# Mutating a minibinder against YeiR

The target was the zinc-binding GTPase YeiR from Bacillota.

Target sequence: MKVLILGGFLGSGKTSLLLQLAYYMTGHLSGDKKYQVVILENEIGEEGIDDKLLRGNGYQVENLFSGCACCTLSGELLSSVSNIEKQLQPQWLILETTGLAYPHLIQKNLADSMNLSSRICIVADASRWERLFTPLHELITGQLTNADTVLINKMDLVSPDTLKKIELQIKAINKNPKIFQTSASQPVSHHIWDSILEGDPNE

Starting binder sequence: MSEEILNFIKTEAKKGEDADIVRELLFDLLKSYKMTEDQRVELVRSIFGTDVSDDELKSLIKKFLDSGDAETFNELISKVLN

All structures and binding changes were computed predictions, and none was checked by experiment.

## Step 1: I9M

Binder Ile9, in helix 1, had no lasting contact with the target. Introducing I9M was predicted to leave binding about the same, so the starting design remained the current lead. The binder shifted, but methionine found no steady partner either, which may explain the tolerance.

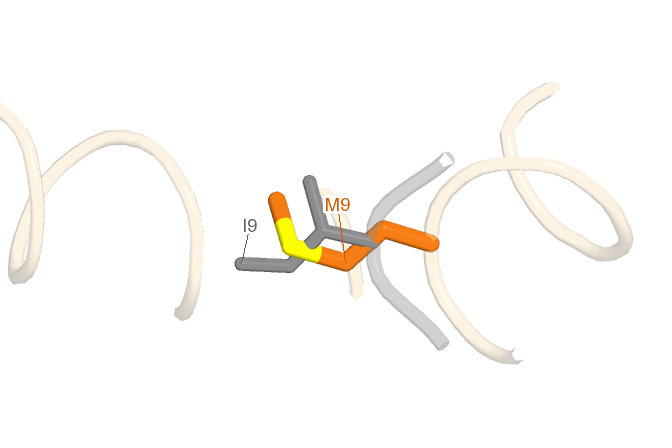
I9M, with the old side chain gray and the new one orange; target residues, blue in other close-ups, are too distant to appear. The close-ups each come from a single predicted structure, whose polar contacts are dashed; the text goes by what most predictions agree on, which may be fewer bonds.

## Step 2: Y33V

Binder loop residue Tyr33 rested against target Gly67, and their backbones shared a hydrogen bond. Y33V made no real difference to modelled complex formation and was dropped. In a shifted pose, valine grazed target Phe65 and Ser66, and binder Leu29 left target Leu100. The Gly67 contact therefore seemed dispensable.

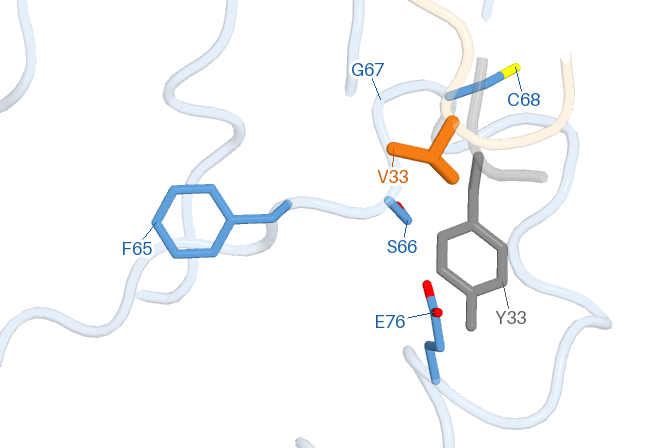
Y33V with target Phe65, Ser66 and Gly67.

## Step 3: I5E+D18W+Y33L

In the binder, helix 1 residue Ile5 brushed target Leu100, loop residue Asp18 formed a salt bridge with target Arg131, and Tyr33 lay on target Gly67. Per the model, these mutations probably lowered affinity, and they were discarded. The binder could not be placed reliably. Losing the salt bridge or putting a charge near a leucine could have contributed.

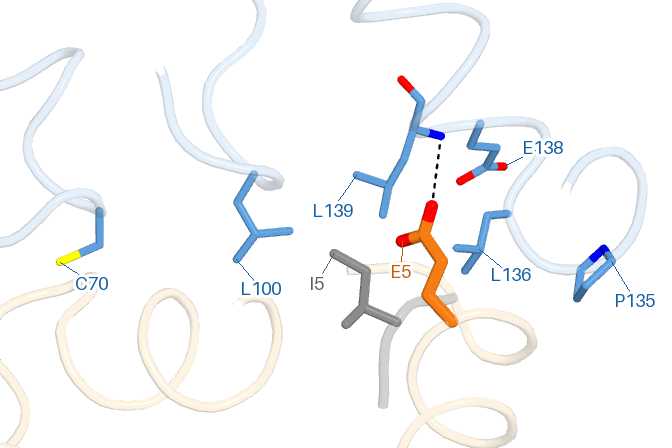
I5E with target Leu100, Leu136 and Leu139.

## Step 4: R23F

Binder Arg23, in helix 2, had no regular target partner. The predicted effect of R23F was a tighter hold, and this variant became the current lead.

Phe23 packed against target Ile44, suggesting that the ring covered a nonpolar surface that suited arginine poorly. As the pose shifted, binder Ser2 gained a hydrogen bond to target Glu138, binder Glu17 packed against target Arg131, and binder Asp18 paired with target Arg128. Binder Leu25 lost touch with target Phe9 and Leu10.

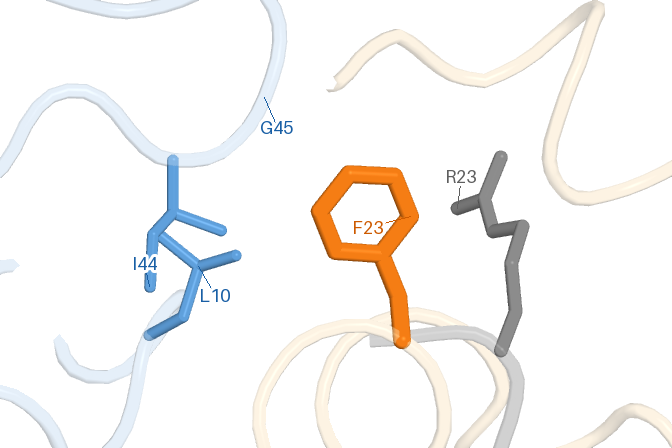
R23F with target Leu10, Ile44 and Gly45.

## Step 5: E4Y+E17Y+D20G

Binder Glu4, in helix 1, hydrogen-bonded to the backbone of target His137, Glu138 and Leu139. Binder Glu17 (loop) and Asp20 (helix 2) formed salt bridges with target Arg131 and Arg128, respectively. Introducing the three mutations was predicted to reduce binding sharply, and the current lead stood. No dependable pose emerged. Removing acids matched to backbone amides and arginines was a plausible cause, though glycine might also have destabilized helix 2.

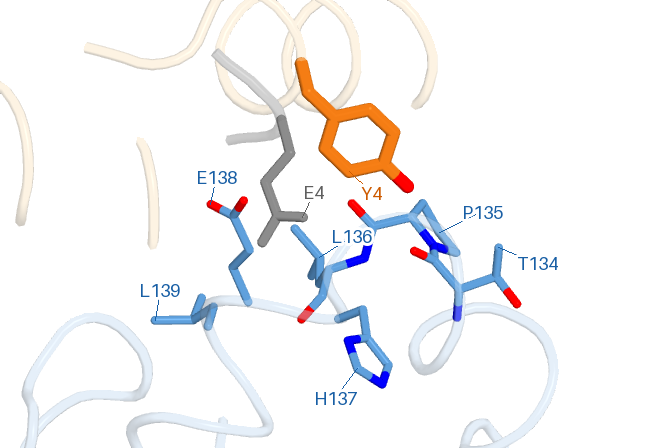
E4Y, overlaid on the earlier design's pose, with target His137, Glu138 and Leu139.

## Step 6: E4M+E24S+L25V

This step replaced binder Glu4, with its bonds to the target backbone, along with Glu24 and Leu25 in helix 2. Glu24 hydrogen-bonded to the backbone of target Leu10 and Gly99, while Leu25 touched target Leu100. The computed consequence for complex formation was a large loss, and the set was rejected. The pose was uncertain. Neither methionine nor the short serine seemed likely to reproduce glutamate's hydrogen bonds, but no mutation could be singled out.

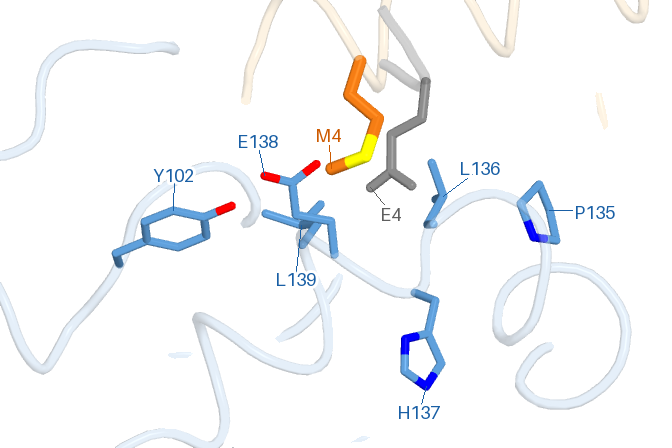
E4M with target Leu136, His137, Glu138 and Leu139.

## Step 7: I21E+L25W+D28S

Along binder helix 2, Ile21 nestled against target Phe9, Arg128 and Leu132, Leu25 met target Leu100, and Asp28 hydrogen-bonded to target Thr98. According to the model, these mutations probably cut affinity severely, so none was kept. No trustworthy placement was found. A charge in a largely nonpolar site, an oversized tryptophan and a lost hydrogen bond were all possible causes.

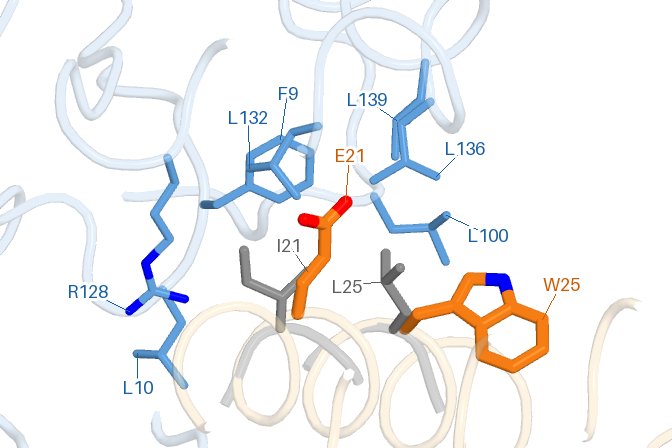
I21E+L25W, overlaid on the earlier design's pose, with target Phe9, Leu100, Arg128 and Leu132.

## Step 8: E12A

Binder Glu12, in helix 1, made no persistent target contact. With E12A, the predicted hold was looser, and the current lead was retained. The binder adopted a different pose, with Ala12 also unengaged. Contacts at this position did not explain the loss.

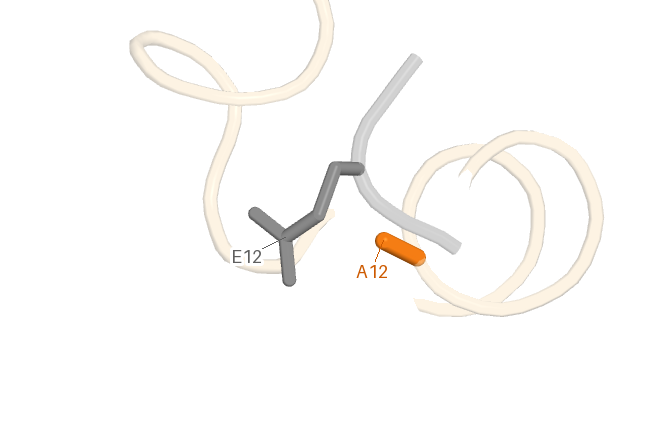
E12A, with no target residue near enough to draw.

## Step 9: A19M+L25F+D28T+D69I

Binder Leu25 and Asp28 both lay against target Leu100, and Asp28 also bonded to target Thr98. Binder Ala19 (helix 2) and Asp69 (loop) had no steady partners. Introducing these mutations was predicted to raise binding, and all four joined R23F in the current lead.

Phe25 reached across target Phe9, Gly99, Leu100, Leu136 and Leu139. Thr28 lacked the old hydrogen bond but touched target Ala69, Thr98 and Leu100. Binder Ile5 and Lys31 picked up target Leu100 and Phe65, respectively, while binder Glu17 released target Arg131. Fuller packing of the hydrophobic patch by Phe25 was a plausible explanation, although L25F was never tested alone.

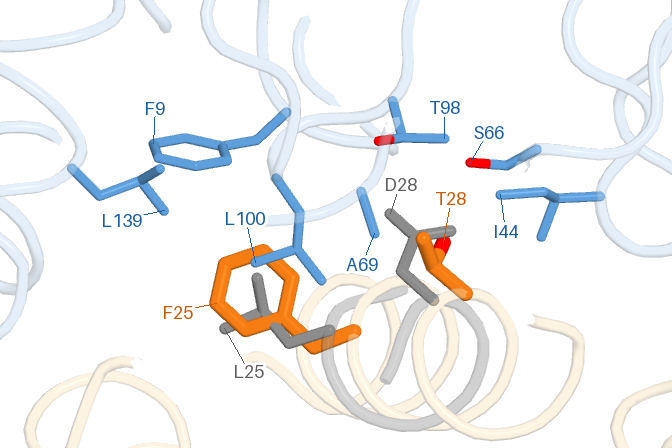
L25F+D28T with target Phe9, Thr98, Leu100 and Leu139.

## Step 10: I21A+F25Y+S32E+Y33Q

Binder Ile21 and Phe25 covered the patch around target Phe9. In the binder's loop, Ser32 skimmed target Ser66, and Tyr33 now skimmed target Ser74, Gly75 and Glu76. The modelled consequence of these mutations was a steep loss in complex formation, and they were set aside.

Ala21 only grazed target Arg128, and Tyr25 kept only target Leu100. Glu32 had no steady partner, and Gln33 brushed target Cys71. Binder Glu12 and Glu17 gained salt bridges to target Arg131, while binder Asp20 lost its bridge to target Arg128. Alanine may have been too small, and tyrosine's hydroxyl too polar, for the patch.

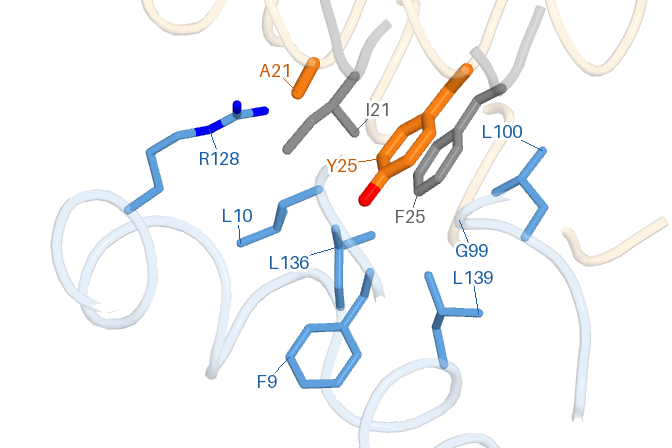
I21A+F25Y with target Phe9, Leu100, Arg128 and Leu139.

## Step 11: F8V

Binder Phe8, in helix 1, lay across target Leu132, Pro135 and Leu136. Per the model, F8V probably lowered affinity greatly, so phenylalanine stayed. Valine kept Pro135 and Leu136 but no longer reached Leu132, and a new contact between binder Glu24 and target Phe9 did not compensate. This single mutation suggested that the site needed reach as well as hydrophobicity.

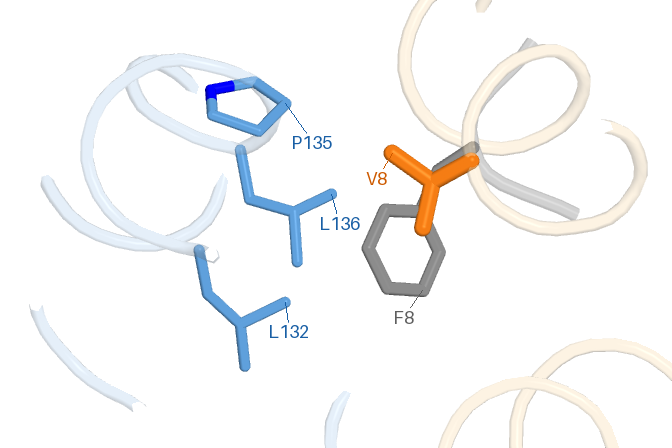
F8V with target Leu132, Pro135 and Leu136.

## Step 12: S59K+A70V+V80A

Binder Ser59 (helix 4), Ala70 and Val80 (both helix 5) had no sustained target contacts. The computed hold after these mutations was much looser, and they were not carried forward.

The new residues also stayed out of the interface, yet the pose moved. Binder Asp18 and Asp20 lost their salt bridges to target Arg128, and binder Ile21 left target Phe9. Binder Glu12 and Glu24 gained bridges to target Arg131 and Arg128, respectively. Altered packing within the binder might have disturbed the interface indirectly.

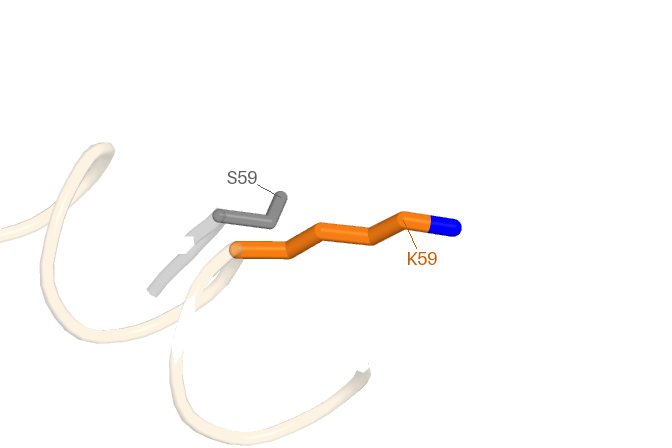
S59K, with no target residue within drawing range.

## Step 13: E12A+S32D+K62R

Binder Ser32 lightly touched target Ser66, while binder Glu12 and Lys62 (helix 4) had no regular partners. Introducing the set was predicted to raise binding, and it entered the current lead. None of the new residues made steady target contact, so the gain had no evident explanation at the interface. E12A alone had been unfavorable in an earlier design, suggesting that its effect depended on context or was outweighed here.

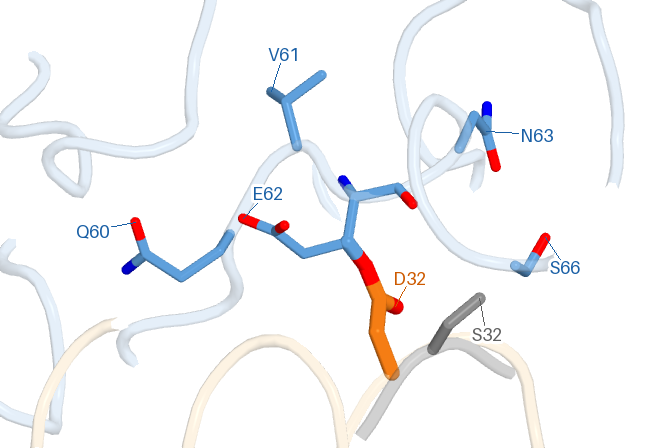
S32D with target Glu62, Asn63 and Ser66.

## Step 14: M1I+D18E+Y33P+E42S

Binder Asp18 bridged target Arg128 and Arg131, and binder Tyr33 now rested on target Phe65. Binder Met1 (N-terminus) and Glu42 (helix 3) were unengaged. The predicted consequence for complex formation was a large loss, and the current lead was kept.

Glu18 preserved the salt bridges, Ile1 brushed target Ala69, and Pro33 only grazed target Phe65 and Ser66. Binder Ile5 and Ile21 gained target Leu139 and Leu10, respectively. Binder Glu24 left target Thr98 and traded its backbone partners, target Leu10 and Gly99, for Gly11. That displacement, or proline's constraint on the loop, may have mattered.

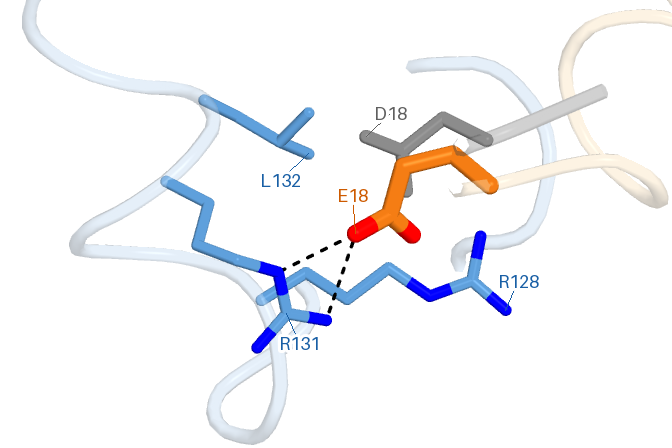
D18E with target Arg128, Arg131 and Leu132.

## Step 15: A70V

Binder Ala70, in helix 5, lacked a steady target partner. Per the model, A70V probably left affinity about unchanged, and it was not adopted. Valine made only glancing contact with target Glu46. This hinted that the loss in step 12 involved S59K or V80A, although the backgrounds differed.

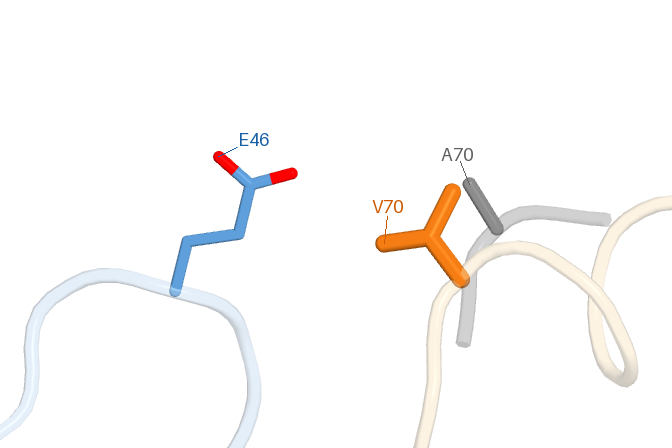
A70V with target Glu46.

## E12A+A19M+R23F+L25F+D28T+S32D+K62R+D69I

The design from step 13 was the best overall. It was predicted to bind far better than the starting binder, with a confidently modelled interface.

Final binder sequence: MSEEILNFIKTAAKKGEDMDIVFEFLFTLLKDYKMTEDQRVELVRSIFGTDVSDDELKSLIRKFLDSGIAETFNELISKVLN

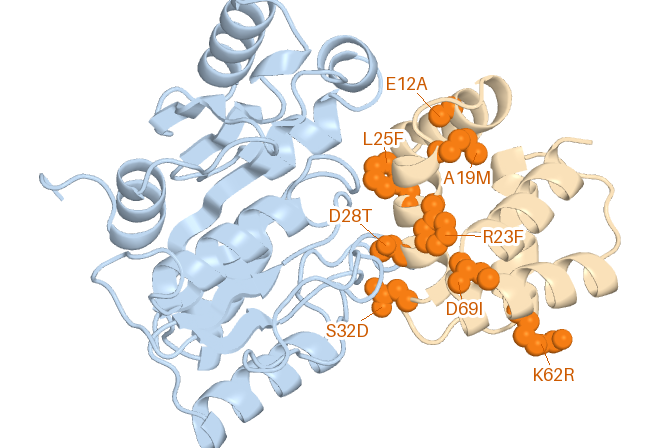
The final complex, with the target pale blue, the binder pale orange and the side chains that differ from the start as orange spheres.

## What the predictions favored

The predictions favored large nonpolar side chains on binder helices 1 and 2: Phe8 on target Leu132, Pro135 and Leu136; Ile21 and Phe25 around target Phe9; and Phe23 and Phe27 on target Ile44. Binder Ile5, Phe25, Thr28 and Leu29 surrounded target Leu100. Single mutations supported phenylalanine at binder positions 8 and 23 most directly.

They also favored keeping acids around this core, with binder Glu4 and Glu24 bonding to the target backbone, Asp18 pairing with target Arg128 and Arg131, and Asp20 with target Arg128.

The models argued against shrinking binder Phe8. Less directly, combined mutations argued against removing those acids, making binder position 21 small or charged, and placing valine, tryptophan or tyrosine at position 25. Positions outside the interface were not automatically safe, since mutations there moved predicted binding in both directions.